The target is a bacterial Cro/Cl family transcriptional regulator.

Target sequence: MIKIQLNELLEKQGRTMYWLAKQSGVRYATIFNLCKQDASKLRLSTIDQICKALGCQPGDLLIYLPDDKQIAKPKSKIKSEKE

Starting nanobody, numbered sequentially along the chain: QVQLVESGGGPVEAGGSLRLSCAASGRISDDYFYAWFRQAPGKEREFLSVLFWADGGTSIADSVKGRFTMSRDPAKITVYLQMNGLKPEDTAVYYCAAVRLPLDDDTERPSDYYDWGQGTQVTVSS

All structures here are predictions, and each effect on binding is computed from them rather than measured.

## Design 1: D30E, G57L, L101S

The binder takes the swaps D30E, G57L and L101S, and ranks far lower than the starting sequence, which remains the baseline. Originally, D30 in CDR1 contacts target F32 and forms a salt bridge with target K36, G57 in CDR2 grazes target T16, and L101 in CDR3 rests on target Y28 and A29. The variant cannot be placed reliably, and no single swap can be blamed.

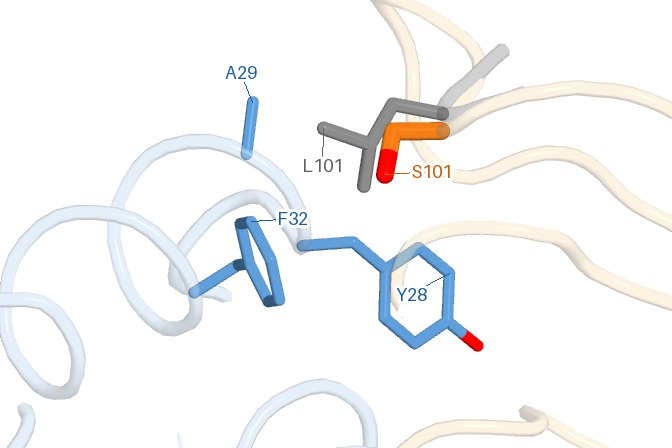
L101S overlaid on the earlier pose near target Y28, A29 and F32, with the old side chain gray, the new one orange and target residues blue. Throughout, dashed lines are the polar contacts of just the one model drawn; the text counts only contacts that most of the models share.

## Design 2: D31H

D31H in CDR1 ranks lower than the baseline. The aspartate lies against target F32. A bulkier histidine may fit poorly there, but the predicted complex is too uncertain to show how.

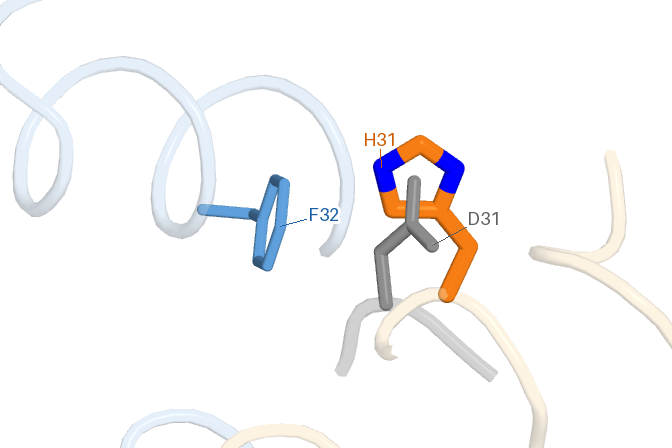
D31H beside target F32.

## Design 3: T58S

With T58S in CDR2, the design ranks higher and becomes the baseline. The swap removes a methyl group and keeps the hydroxyl. Both residues only brush target Y18, so the contacts do not explain the gain.

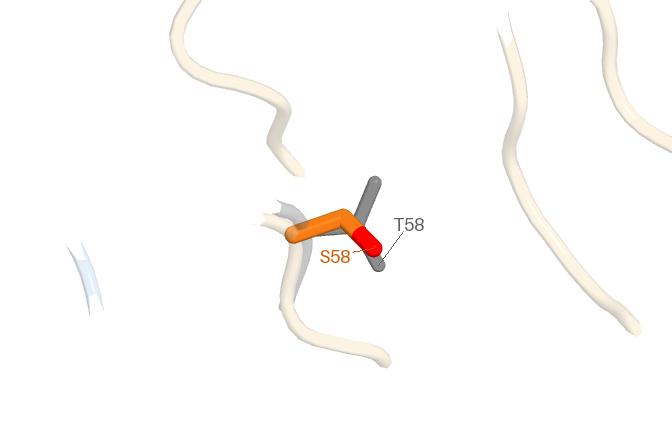
T58S, with no target residue close enough to draw.

## Design 4: S59E, L101Y

Pairing S59E in CDR2 with L101Y leaves the rank about the same, and neither is kept. Like serine, E59 touches target Y18, but it adds a hydrogen bond there and a salt bridge to target K22. Y101 holds target A29 and loses target Y28. Elsewhere, binder D105 gains a salt bridge to target R27 while binder D30 loses its own to target K36, so gains and losses may cancel.

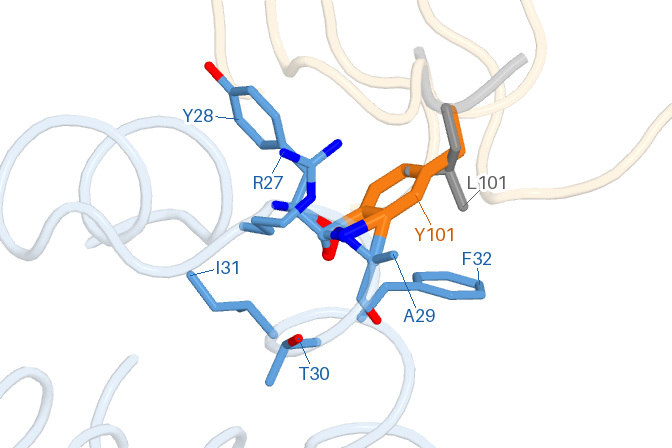
L101Y with target residues R27 through F32.

## Design 5: G57M

G57M ranks far lower, and the baseline stands. Glycine skims target T16 and Y18, whereas methionine yields no dependable pose. This part of CDR2 may need glycine's small size or backbone freedom, which would also fit the result for the design containing G57L.

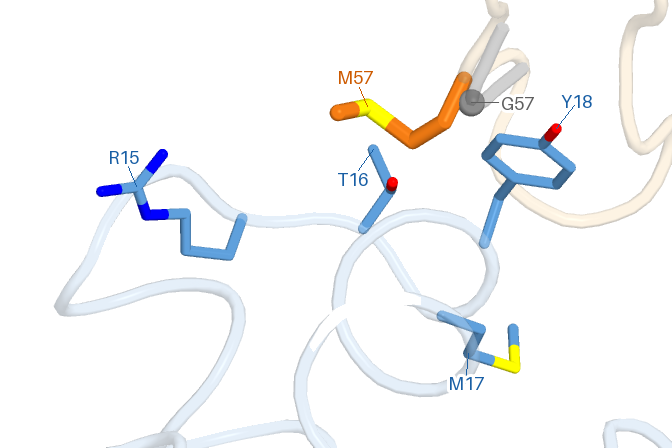
G57M overlaid on the earlier pose near target R15, T16, M17 and Y18.

## Design 6: L101W, L103F, D105A

Together, the CDR3 swaps L101W, L103F and D105A rank far lower. In the baseline, L101 covers target Y28 and A29, the L103 backbone hydrogen-bonds to target R27, and D105 lies along target R27 and Y28, bonding to the latter's backbone. Alanine cannot make that side-chain bond, and the new rings may crowd the loop, but without a trustworthy pose the cause stays open.

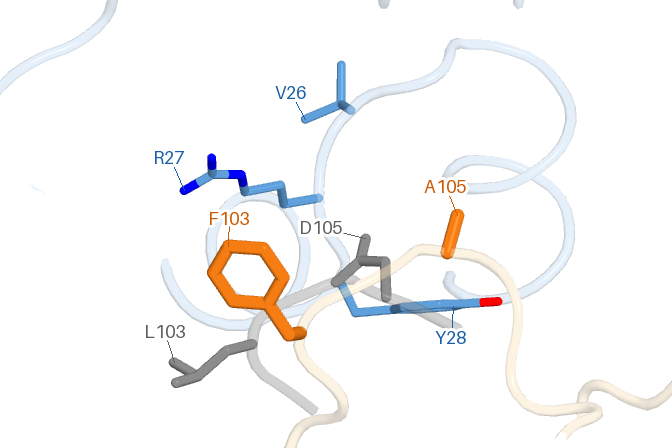
D105A and L103F near target V26, R27 and Y28.

## Design 7: L101F

L101F alone ranks about level with the baseline and is not adopted. Phenylalanine keeps leucine's contacts with target Y28 and A29 and also reaches target F32. Binder D105 gains a salt bridge to target R27 and binder T107 meets target Y28, but the L103 backbone bond to target R27 disappears. Broader contact does not guarantee a higher rank.

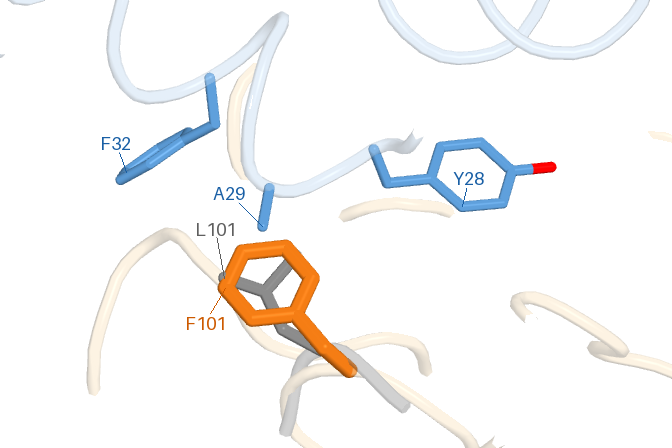
L101F against target Y28, A29 and F32.

## Design 8: S59E, L101F, D105E

The combination of S59E, L101F and D105E ranks higher, and all three swaps enter the baseline. E59 adds a hydrogen bond to target Y18 and a salt bridge to target K22, while F101 extends to target F32. E105 preserves aspartate's contacts, including the bond to the target Y28 backbone, and adds a salt bridge to target R27. Binder T107 now hydrogen-bonds to target Y18 and touches target Y28. Glutamate's longer reach may help at 105, though that swap is not tested alone.

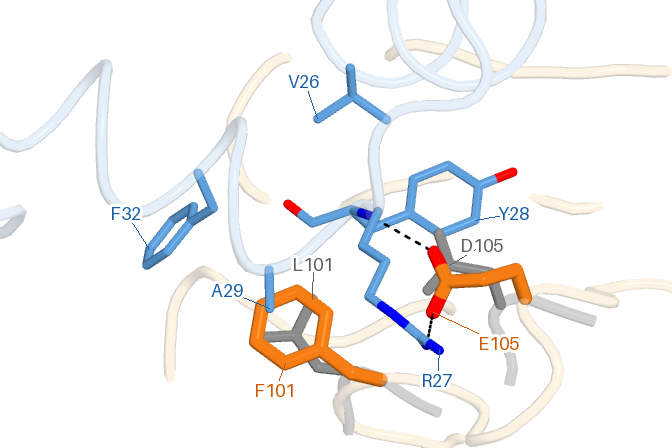
D105E and L101F with target V26, R27, Y28, A29 and F32.

## Design 9: V50A, L103K

Adding V50A in CDR2 and L103K in CDR3 gives a design that ranks higher and takes over as the baseline. A50 still contacts target Y18. L103 only grazes target R27 by this stage, and K103 has no lasting partner. Binder E108 gains a salt bridge to target K22, while binder E59 loses its hydrogen bond to target Y18. The smaller alanine may let the surfaces settle differently, but the two swaps cannot be separated.

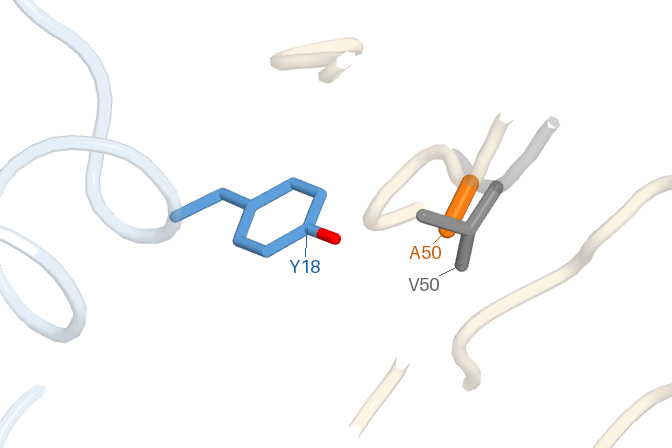
V50A beside target Y18.

## Design 10: Y32Q

Y32Q in CDR1 makes little difference to the rank, so the baseline keeps its tyrosine. Neither residue consistently touches the target, which suggests that this ring contributes little to the interface.

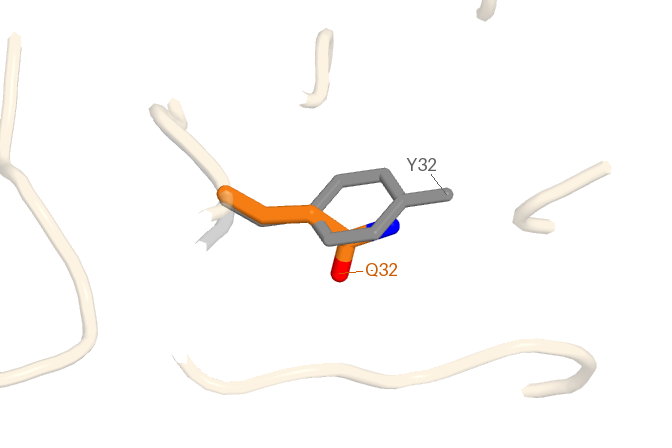
Y32Q, with no target residue in drawing range.

## Design 11: I28T

The rank also holds roughly steady with I28T in CDR1, which is not carried forward. Neither isoleucine nor the more polar threonine makes a stable target contact, probably explaining the tolerance.

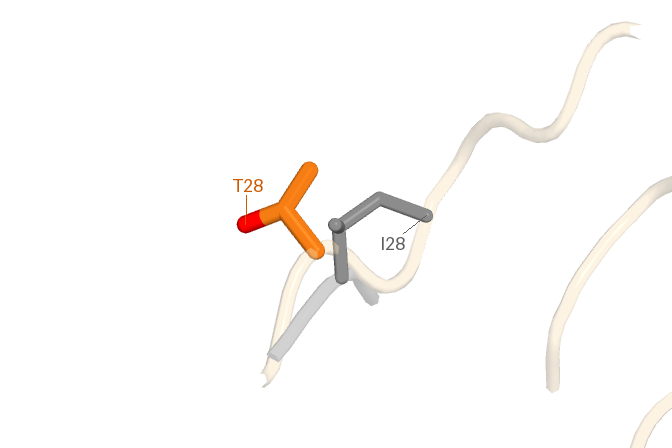
I28T, with no target residue near enough to show.

## Design 12: D31Y

D31Y ranks far lower. Tyrosine touches target F32 as aspartate does, but the binder shifts. Its E105 loses target R27 and now bonds to target Y28 through its own backbone instead of its side chain. Taken with D31H, this suggests that position 31 has little room for a ring.

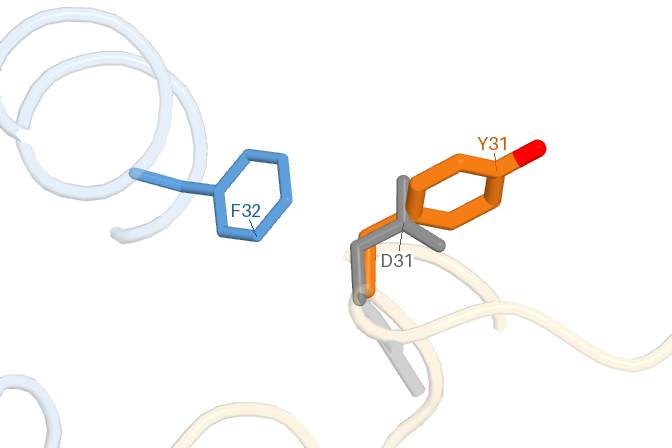
D31Y next to target F32.

## Design 13: D55E, E105I

With D55E and E105I, the design ranks far below the baseline and has no reliable placement. D55 in CDR2 fits against target T16 and M17 and hydrogen-bonds to the M17 backbone, a geometry that a longer acid may spoil. Isoleucine can replace neither E105's salt bridge to target R27 nor its bond to the target Y28 backbone. Either swap could be responsible.

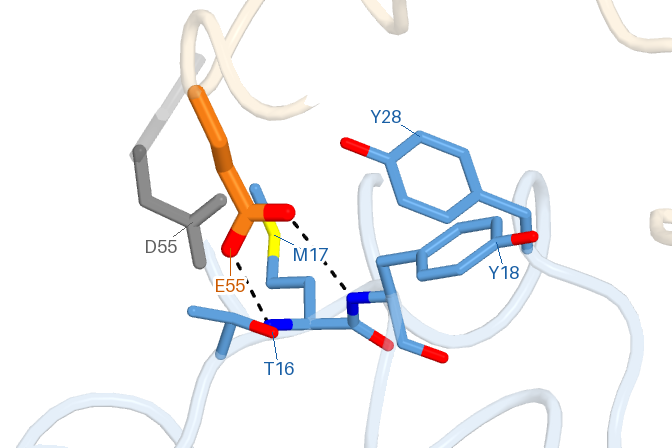
D55E near target T16, M17, Y18 and Y28.

## Design 14: F33V

The CDR1 swap F33V ranks far lower. Phenylalanine spans target Y18 and Y28, while valine holds neither. The pose changes: binder F52 leaves target M17 and F32 for those tyrosines, and binder A50 loses target Y18. The ring at 33 appears to keep the interface in register.

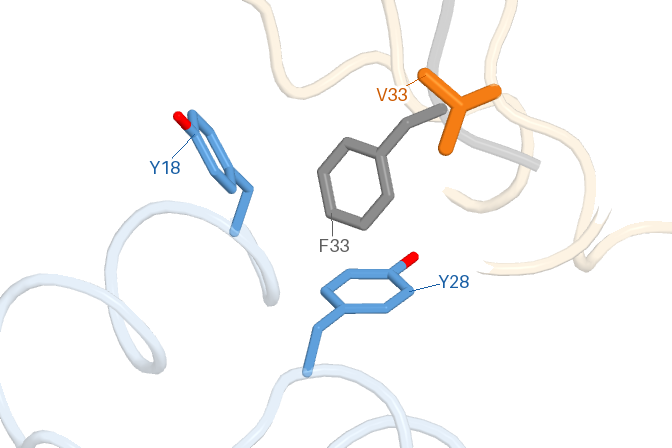
F33V with target Y18 and Y28.

## Design 15: F52W

F52W in CDR2 ranks far lower as well. Phenylalanine makes hydrophobic contact with target M17 and F32. Tryptophan may be too large for the same fit, although its pose is too uncertain to confirm this.

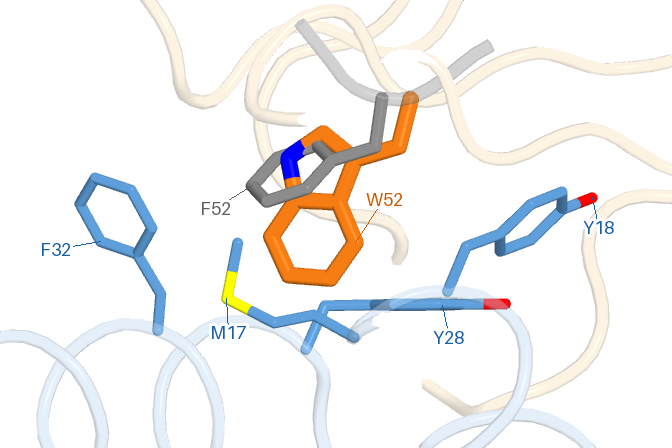
F52W among target M17, Y18, Y28 and F32.

## Design 16: F52W, E105R

Combining F52W with E105R ranks far below the baseline. In a shifted pose, W52 touches target Y18 and Y28 as well as M17 and F32. R105 leaves target R27, plausibly through charge repulsion, and bonds to the target G25 backbone, while its own backbone bonds to target Y28. Binder E108 loses its salt bridge to target K22. Since F52W alone also ranks far lower, arginine's share is unclear.

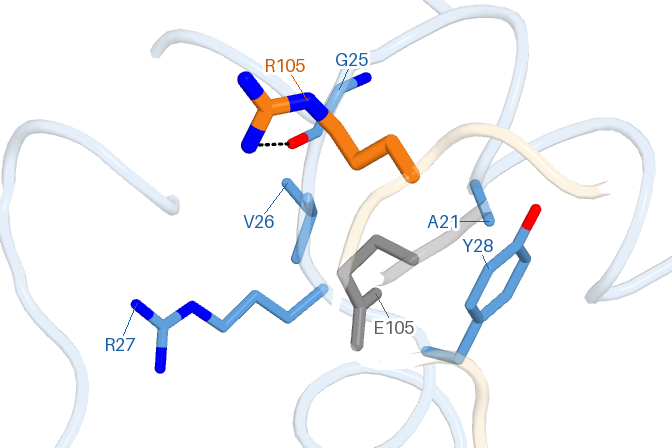
E105R near target A21, G25, V26, R27 and Y28.

## Design 17: D30N, E108M

D30N and E108M replace two acids with neutral residues, and the design ranks far lower. N30 stays on target F32 but loses the salt bridge to target K36, and M108 merely brushes target K22, glutamate's former partner. Binder E105 also loses its bridge to target R27, though E59 regains its bond to target Y18. Charge pairing seems important, even if neither swap is isolated.

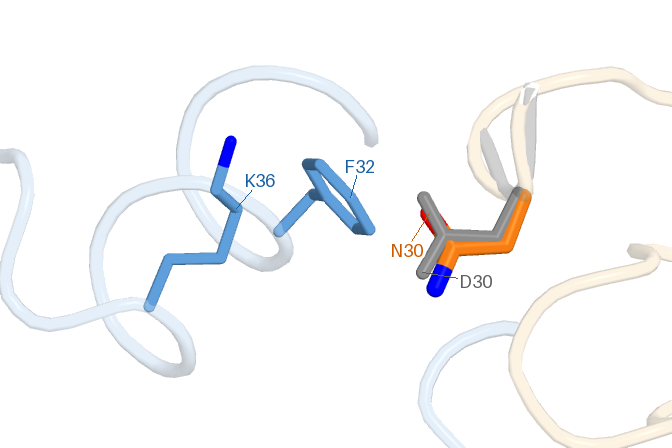
D30N beside target F32 and K36.

## Design 18: A50V, P102L

A design carrying A50V and P102L ranks far lower. Position 50 still meets target Y18, but leucine loses proline's contact with target Y28. The binder moves, and its E105 lets go of target R27 and the Y28 backbone. Earlier baselines accommodate V50, so losing proline's rigidity in CDR3 is a plausible but unproven cause.

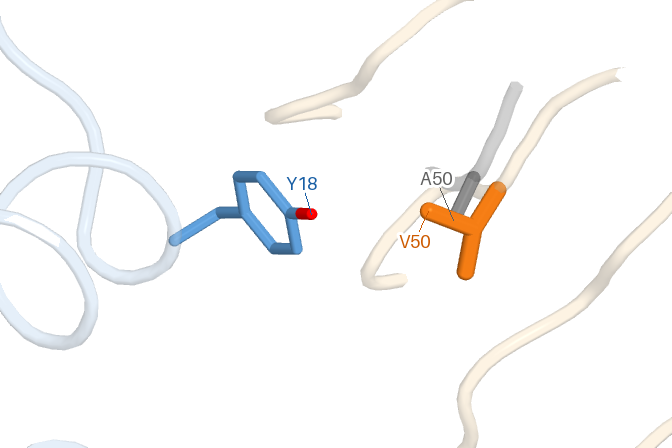
A50V next to target Y18.

## Design 19: A54Y, G57N

A54Y with G57N in CDR2 ranks far lower and gives no convincing pose. In the baseline, A54 sits against target F32 and G57 lightly touches target T16 and Y18. Both swaps add bulk close to the target, so either may cause crowding.

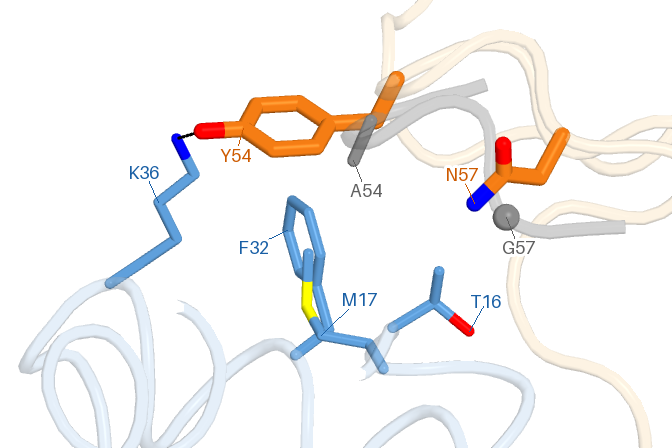
A54Y and G57N near target T16, M17, F32 and K36.

## What the predictions favor

The best overall is design 9, which carries V50A, T58S, S59E, L101F, L103K and D105E. It ranks far higher than the start, and its interface is predicted with moderate confidence.

Final sequence: QVQLVESGGGPVEAGGSLRLSCAASGRISDDYFYAWFRQAPGKEREFLSALFWADGGSEIADSVKGRFTMSRDPAKITVYLQMNGLKPEDTAVYYCAAVRFPKDEDTERPSDYYDWGQGTQVTVSS

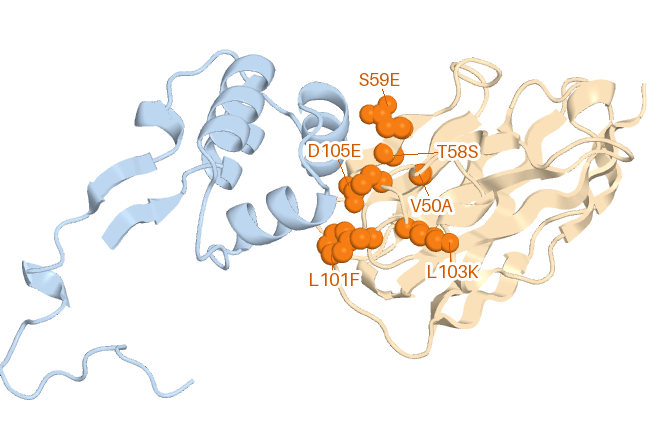
The whole final complex, with the target pale blue, the binder pale orange and side chains that differ from the start as orange spheres.

The predictions favor a closely fitted hydrophobic core over target M17, Y18, Y28 and F32. Phenylalanine suits binder positions 33 and 52, supported by A50, A54, F101 and P102, although F101 brings no clear gain alone.

Around that core, they favor acids facing the target's basic residues: D30 toward K36, E105 toward R27 and E108 toward K22, with binder E59 resting against target Y18 and K22. Binder D55 and E105 also accept hydrogen bonds from the target backbone, and T107 bonds to target Y18. Most evidence for the acids comes from combined swaps. Serine is favored at 58, for no evident structural reason.

The changes to avoid in the binder are rings at 31, a small residue at 33, tryptophan at 52 and bulk at 57. Less certainly, the predictions also disfavor removing the interface acids, enlarging A54 or D55, and replacing P102.